The binder covers a surface of a YdhG-like domain-containing protein from Lactobacillales that is built mostly from strands and the loops between them. Several tyrosines and a methionine offer places to pack, while lysines and an arginine add positive charge. Every structure and binding effect described here comes from computation, and none has been measured.

Target sequence: MEMIKITDYLAQVAPEHQALMEELYHYLQSLMPVGVTETISYQMPAFYLGKPVVYFAAAKKHWGLYPTPGPIAHFAEELAKYPTSKGAIRFSYTEPLPKELLAKIVSYRLTEIKAAN

Starting design, a 76-residue minibinder: EEVEFTLRVKRSEYPDYDEFIFKFYANGKLIKVFRMRVPKTQDREHFYDDLMAYVYHLMDELEDEGDAKVYFEFIQ

Predicted structure:
Amino acid sequence: MEMIKITDYLAQVAPEHQALMEELYHYLQSLMPVGVTETISYQMPAFYLGKPVVYFAAAKKHWGLYPTPGPIAHFAEELAKYPTSKGAIRFSYTEPLPKELLAKIVSYRLTEIKAAN
Amino acid sequence: EEVEFTLRVKRSEYPDYDEFIFKFYANGKLIKVFRMRVPKTQDREHFYDDLMAYVYHLMDELEDEGDAKVYFEFIQ
């Protein structure tokens, strides 16, 4: 078990992206309620509350958020300016984190998880 | 000259586990294969979400680097 913490993942992100990805991790972490666990799943940082809340990853030309398809469908209008797919949202390294949008996505996903229990 | 990428995923069922085979094609040519085995006792919804997040990430990486469309097929 060589890389089991998100901080281990962040240490291996390209140096020019580390500050933003650390800010992202810290911010996402601050949105999570008690009981959320963190891990690396398929080499991707992930937050779980029994079920996946959100994954994120640093790619070469973008970073990505993977909140499962429900939030993406729900926020389709607000996501129109971002490249998206059914389960992924791409963000530019050169723009500040869209913290209000991220908070909405995480909050909605947490509501989905609680409703499914 | 544009490269067309296809990611195909197939599930094969066995008594104690499922095997997921990921095949990646560029212009119809197979260029990468990897396999993942998932015990039958594992929560399948959690597993499926993990798998699909990884698939979406791979597709995004390929589209960014290749200036190409990526098509996804689940053959099962």
């Amino acid at each position: 078990m060589e890389m089991i913490k998100i901080t281990d993942y962040l240490a291996q992100v390209a140096p020019e992206h580390q500050a933003l990805m650390e800010e992202l991790y810290h911010y996402l972490q601050s949105l999570m309620p008690v009981g959320v666990t963190e891990t690396i799943s398929y080499q991707m940082p992930a937050f779980y509350l029994g079920k996946p809340v959100v994954y994120f990853a640093a790619a070469k030309k973008h970073w990505g958020l993977y909140p499962t398809p429900g939030p993406i469908a729900h926020f389709a209008e607000e996501l129109a300016k971002y490249p998206t797919s059914k389960g992924a949202i791409r963000f530019s390294y050169t723009e500040p984190l869209p913290k209000e949008l991220l908070a909405k996505i995480v909050s909605y996903r947490l509501t989905e998880i609680k409703a499914a229990n | 000259e544009e490269v067309e990428f296809t990611l195909r995923v197939k599930r094969s069922e066995y008594p104690d586990y499922d095997e997921f085979i990921f095949k990646f094609y560029a212009n119809g040519k197979l260029i990468k294969v990897f396999r993942m085995r998932v015990p039958k006792t594992q929560d399948r919804e959690h597993f499926y979400d993990d798998l699909m997040a990884y698939v979406y990430h791979l597709m995004d990486e390929l589209e960014d680097e290749g200036d190409a469309k990526v098509y996804f097929e689940f053959i099962q």

The starting design meets the target mainly through its first helix. Toward one end, binder Asp50 and Tyr54 sit by target Tyr42. In the middle, binder Tyr56 and His57 lie against target Tyr66, and at the far end, binder Asp60, Glu63 and Asp64 form salt bridges with target Arg90. Each variant is made from the best design so far and compared with it, and all changes are in the binder.

The first variant combines Asp50Ile with Tyr54Leu and is predicted to bind far worse. Binder Asp50 hydrogen-bonds to target Ser41, Tyr48 and Tyr55, while binder Tyr54 rests on target Tyr42 and Met44. Isoleucine has no polar side-chain atoms for those bonds, and leucine lacks the broad ring. Either loss could matter, but the variant has no reliable modelled position on the target, so its new contacts are unknown.

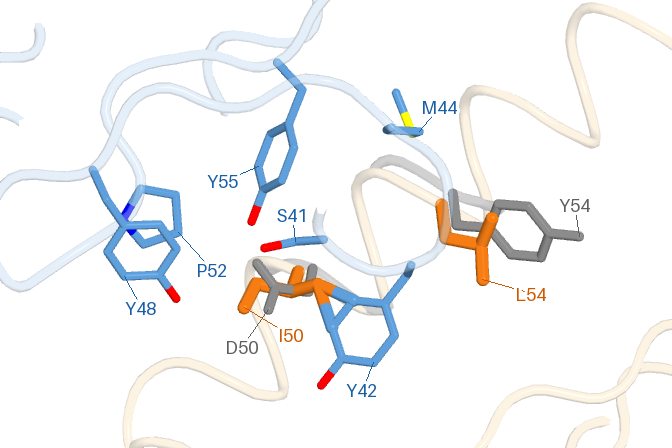
Asp50Ile and Tyr54Leu, with old side chains in gray, new ones in orange, and target residues including Ser41, Tyr42, Met44, Tyr48 and Tyr55 in blue. Dashes in these pictures mark polar contacts in a single prediction; the text counts only contacts that most of the models share.

Tyr56Asp is predicted to weaken binding. From the middle of the helix, the original ring lies across target Tyr66 and the loop residues Lys86, Gly87 and Ala88. No trustworthy complex emerges with aspartate, but a short, charged side chain would probably leave much of this patch uncovered.

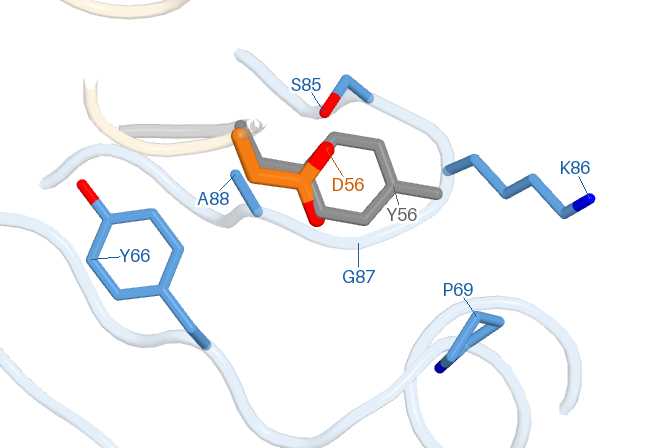
Tyr56Asp beside target Tyr66, Lys86, Gly87 and Ala88.

Together, Glu45Gln and Asp50Glu are expected to reduce affinity sharply. Binder Glu45, in the loop before the helix, forms a salt bridge with target Lys51 that neutral glutamine cannot keep. Glutamate at position 50 retains the charge but adds a methylene, which may carry it past its hydrogen-bond partners on the target. The bound arrangement is uncertain, and the two effects cannot be separated.

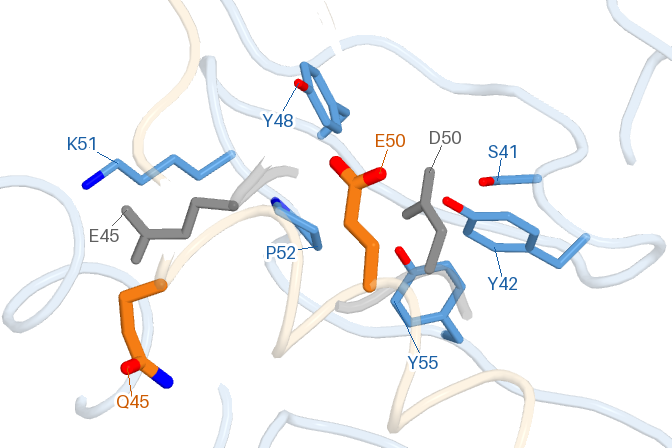
Asp50Glu and Glu45Gln with target Ser41, Tyr48, Lys51 and Tyr55.

The Tyr56His variant underperforms in silico. Histidine keeps a ring at the position facing target Tyr66 and the Lys86 loop, but it is smaller and more polar than tyrosine. The binder cannot be placed with confidence, so it is only an inference that this patch prefers a larger aromatic surface.

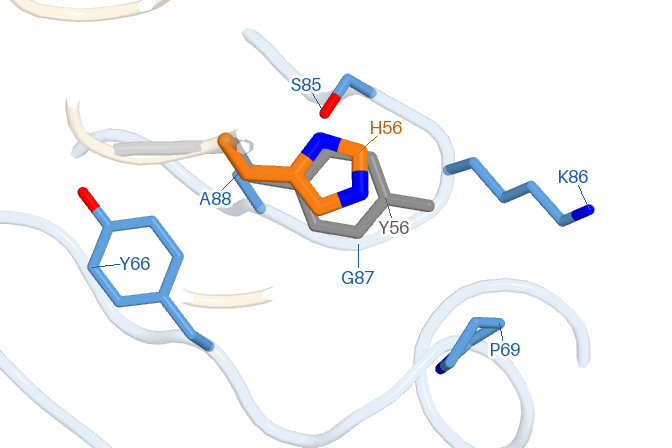
Tyr56His with target Tyr66, Pro69 and the loop from Ser85 to Ala88.

Asp50Arg with Glu61Arg is predicted to impair binding severely. Both changes reverse a charge on the helix. Position 50 trades a compact hydrogen-bonding group for a long cation, and position 61 gives up a glutamate that touches target Ala59 and bonds to the backbone of target Lys60. Crowding at the first site and repulsion from target lysines at the second are plausible, though there is no dependable structure to check.

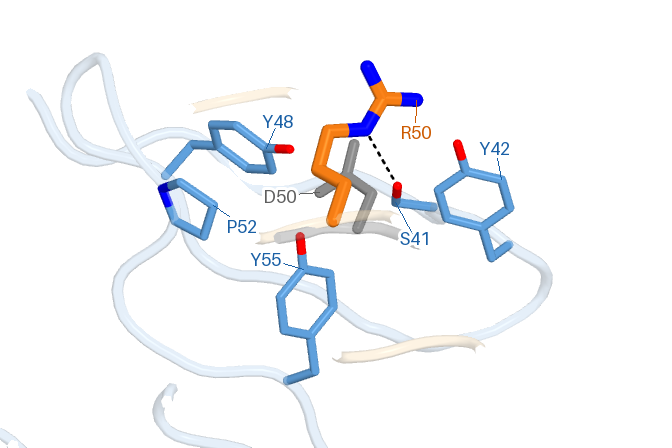
Asp50Arg among target Ser41, Tyr42, Tyr48, Pro52 and Tyr55.

Ala53His alone is predicted to bind much worse. The alanine's methyl group points from the helix onto target Tyr55, and with histidine no convincing bound arrangement is found. The likely cause is too little room for a ring. A small residue at an interface can be valuable because it lets its neighbours come close to the target.

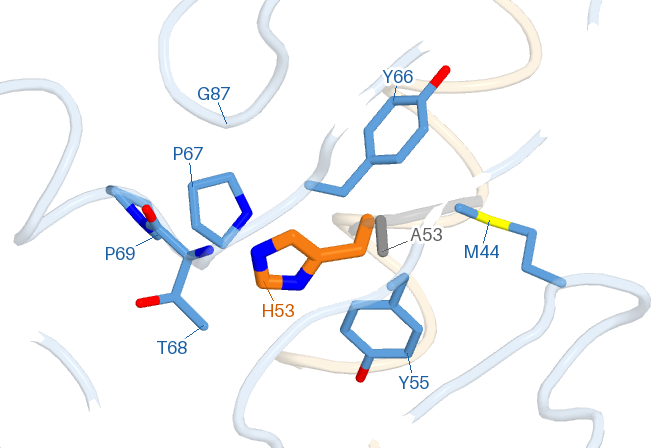
Ala53His with target Met44, Tyr55, Tyr66 and Pro69.

Pairing Tyr54Arg with Glu65Arg is expected to reduce affinity. Binder Tyr54 packs against target Tyr42 and Met44, whereas binder Glu65, further along the helix, has no consistent partner. Arginine may suit that aromatic and nonpolar patch poorly, and extra positive charge may be unwelcome near a basic surface. With the complex poorly defined, neither explanation is established.

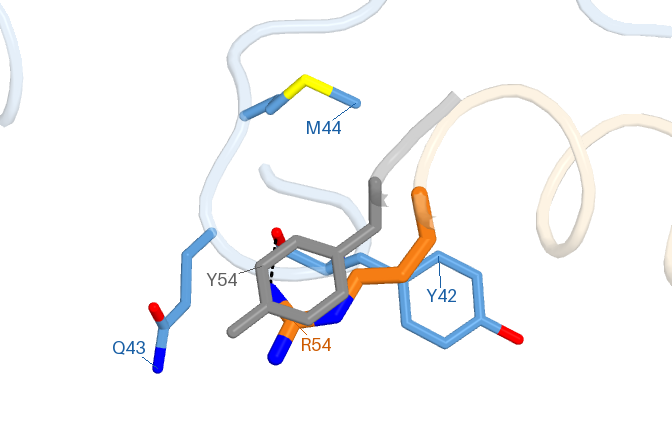
Tyr54Arg beside target Tyr42, Gln43 and Met44.

His46Val plus Tyr56Ala is predicted to weaken binding. The binder's loop residue His46 hydrogen-bonds to target Tyr48 and leans on both it and target Pro52. Valine cannot make a side-chain hydrogen bond, and alanine removes the ring that covers the target's Lys86 loop. Both could contribute, although the new contacts cannot be read reliably. The starting design remains the best design so far.

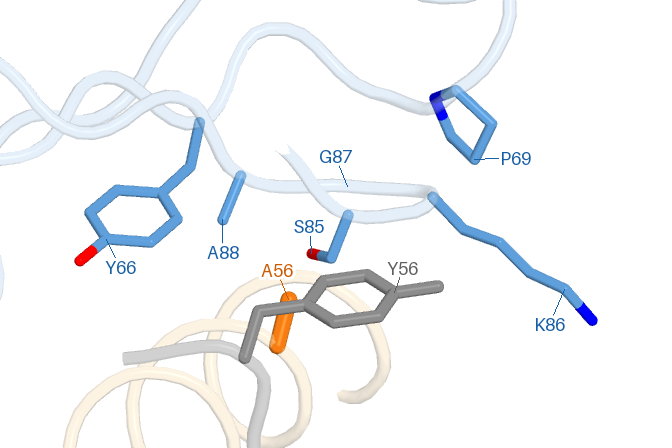
Tyr56Ala with target Tyr66, Lys86, Gly87 and Ala88.

His46Asn plus Glu63Arg is predicted to improve binding. Binder Asn46 still lies against target Tyr48 and Pro52, but its hydrogen bond goes to the backbone of target Gly50 instead of to Tyr48. At binder position 63, the salt bridge to target Arg90 gives way to packing between the two arginines, whose flat ends can in general stack despite their like charges. The short amide may fit the target loop well, but neither change is tested alone. Both are carried forward.

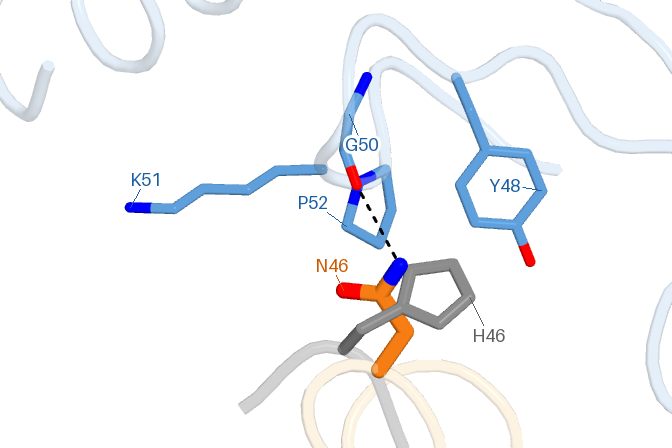
His46Asn with target Tyr48, Gly50, Lys51 and Pro52.

On this new background, Glu45Gln underperforms in silico. Binder Glu45 now only grazes target Gly50, with no salt bridge to target Lys51, and the glutamine makes no lasting contact. So small a difference in contacts does not explain the result, though losing a negative charge near a basic surface might.

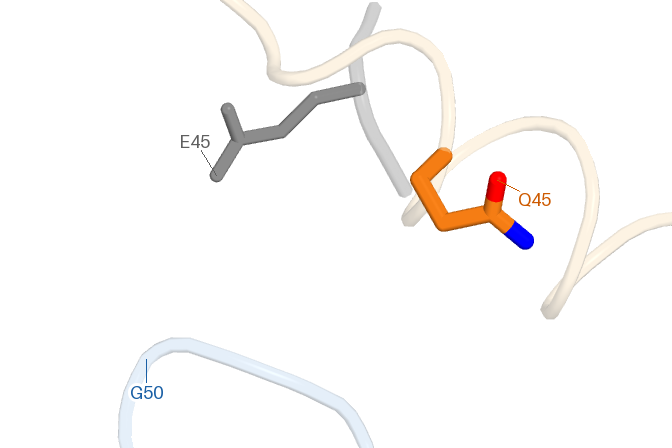
Glu45Gln and target Gly50.

Glu61Tyr is predicted to impair binding. The old and new side chains both rest on target Ala59, so the ring gains no additional partner. Elsewhere, binder His57 loses its contact with that alanine, and binder Asp60 loses its salt bridge to target Arg90. The bulkier residue seems to disturb its neighbours along the helix.

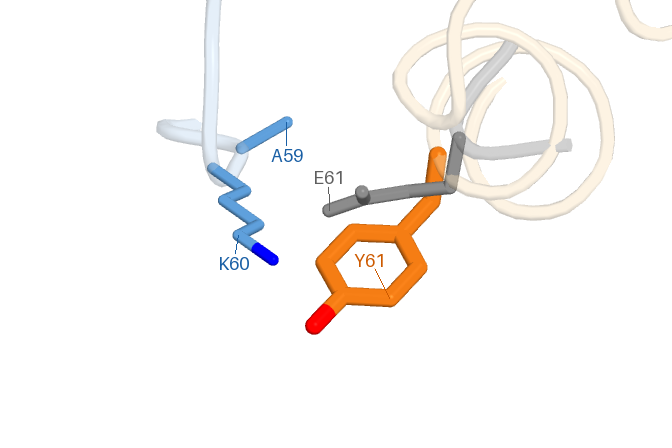
Glu61Tyr beside target Ala59 and Lys60.

With Asn46Met and Glu61Asp, the design is predicted to bind far worse. Methionine keeps contact with target Tyr48 but gives up target Pro52 and the bond to the Gly50 backbone, and the shorter aspartate only skims target Ala59, Lys60 and His62. Binder Val38, His57 and Asp60 also lose their interactions with target Tyr42, Ala59 and Arg90, respectively. A salt bridge from binder Glu45 to target Lys51 and a hydrogen bond from binder Asp64 to the target's Lys61 backbone appear, but apparently cannot offset loosening at both ends of the helix.

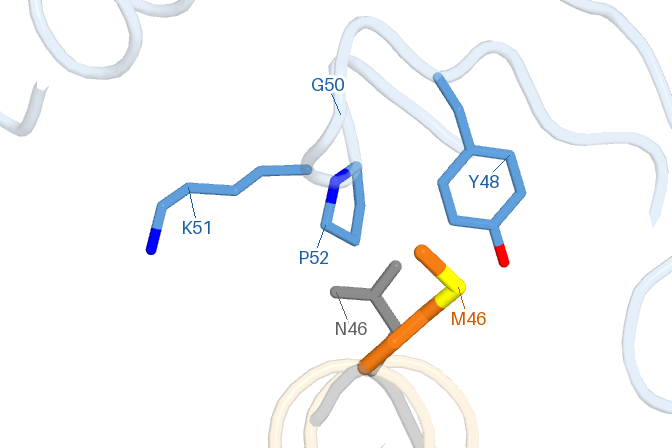
Asn46Met with target Tyr48, Gly50, Lys51 and Pro52.

Asp50Asn is expected to enhance affinity. Asparagine has nearly the shape of aspartate and keeps the hydrogen bonds to target Ser41, Tyr48 and Tyr55, along with the packing against target Tyr42 and Tyr55. Binder Tyr54 gains contact with target Gln43, while binder Asp64 stops packing against target His62. A reasonable inference is that this site rewards reach and hydrogen bonding more than charge, since a neutral amide costs less to remove from water than a carboxylate. Asn50 joins the best design so far.

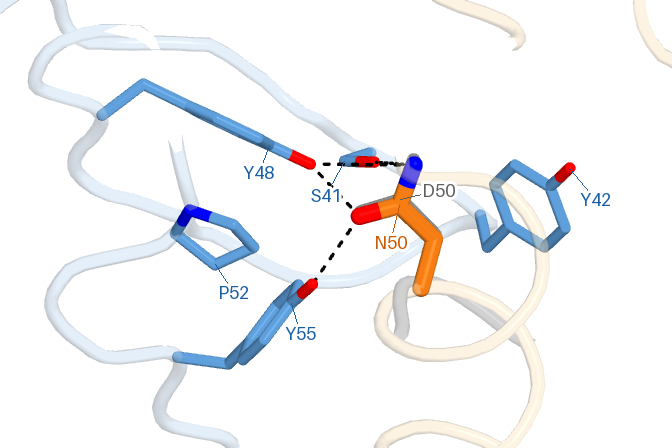
Asp50Asn among target Ser41, Tyr42, Tyr48 and Tyr55.

Combining Phe34Tyr and Met59Glu is predicted to weaken binding. Binder Phe34, on the third strand, just brushes target Gln43, and the tyrosine has no stable contact. Helix position 59 has none before or after. Yet binder Ala53 and Tyr56 lose contact with target Met44 and Ala88, respectively, and the salt bridge from binder Asp60 to target Arg90 disappears. The effect is probably indirect, perhaps through how the helix sits against the binder's own strands.

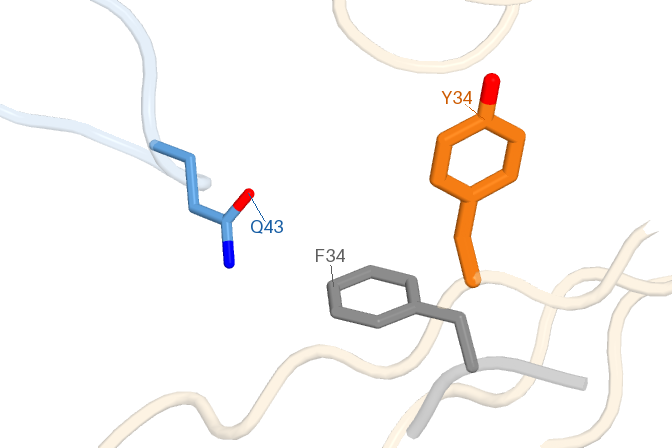
Phe34Tyr and target Gln43.

A variant carrying Leu51Thr and Tyr54Phe underperforms in silico. Binder Leu51, on the helix, presses against target Tyr42, which the smaller threonine hardly reaches. Phenylalanine at position 54 loses the tyrosine's hydrogen bond to target Gln43 but packs against target Tyr42, Gln43 and Met44. Binder Ala53 loses contact with target Met44, while binder Asp64 regains its packing against target His62. Thinner nonpolar cover from position 51 is one possible cost, but this pair alone cannot assign it.

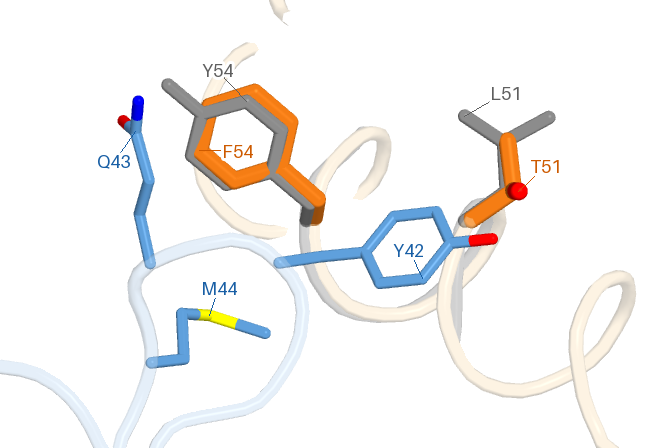
Tyr54Phe and Leu51Thr with target Tyr42, Gln43 and Met44.

A variant carrying Glu2Val and Tyr54Phe outperforms the best design so far in silico. Position 2, near the binder's amino terminus, has no regular contact with the target in either form. Binder Phe54 stays against target Gln43 and Met44 without the hydrogen bond, so the hydroxyl looks dispensable, which casts suspicion on Leu51Thr in the previous variant. The contacts do not explain the gain, and it cannot be credited to either change alone. Both are kept.

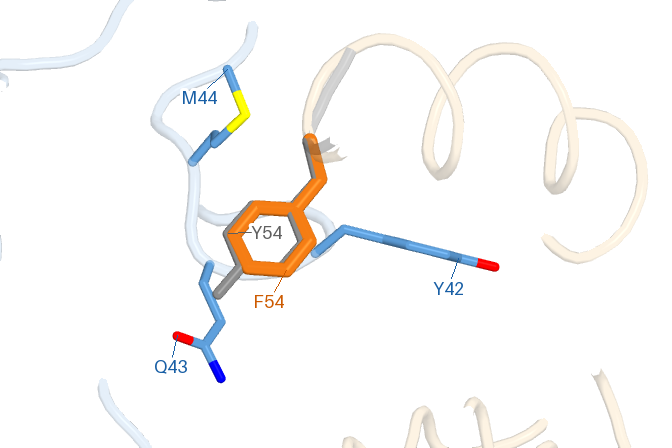
Tyr54Phe beside target Tyr42, Gln43 and Met44.

Leu51Thr with Asp64Glu is expected to reduce affinity greatly. Threonine again all but loses target Tyr42, and binder Phe54 trades contact with target Gln43 for that tyrosine. At the far end of the helix, binder Glu64 still packs against target Lys61 and His62 and hydrogen-bonds to His62, now through that residue's backbone too. However, it lacks the aspartate's salt bridge to target Arg90 and its backbone hydrogen bond to target Lys61. Two separate anchors may be weakened at once.

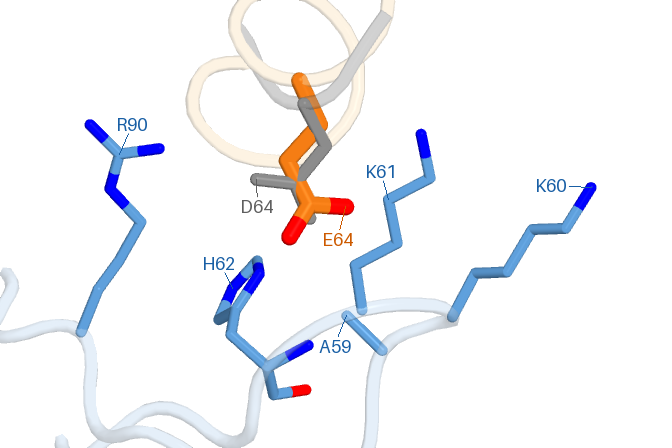
Asp64Glu with target Lys60, Lys61, His62 and Arg90.

The best design overall carries Glu2Val, His46Asn, Asp50Asn, Tyr54Phe and Glu63Arg. It is predicted to bind far better than the starting design, and its interface is modelled with confidence.

Final sequence: EVVEFTLRVKRSEYPDYDEFIFKFYANGKLIKVFRMRVPKTQDRENFYDNLMAFVYHLMDELRDEGDAKVYFEFIQ

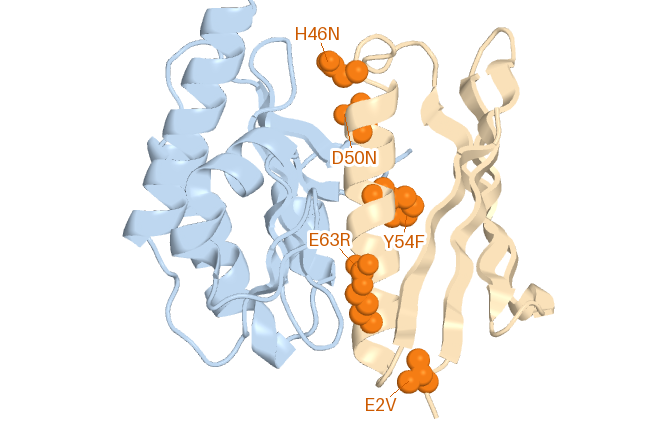
The whole final complex, with the target in pale blue, the binder in pale orange and the side chains that differ from the start as orange spheres.

Against this target, the predictions favor a helix with polar anchors at both ends and close packing between them. Binder position 50 does best with a short hydrogen-bonding side chain for target Ser41, Tyr48 and Tyr55, with asparagine ahead of aspartate. Just before the helix, binder Asn46 reaches the backbone of target Gly50. Nonpolar binder residues Phe20, Met36, Val38 and Leu51 surround target Tyr42. In the middle, the favored pattern is a small Ala53 against target Met44 and Tyr55, an aromatic ring at position 54 against target Gln43 and Met44, and Tyr56 and His57 against target Tyr66. At the far end, binder Asp60 and Asp64 pair with target Arg90, binder Glu61 rests on target Ala59, and position 63 need not be acidic.

The predictions argue against histidine at binder position 53, smaller or more polar residues at 56, tyrosine at 61 and neutralizing Glu45. Less directly, because these changes come in pairs, they also disfavor long or nonpolar side chains at 50, threonine at 51, leucine or arginine at 54, nonpolar residues at 46, and altering the length of the acids at 61 and 64. On this surface, keeping a side chain's reach often appears to matter as much as keeping its charge.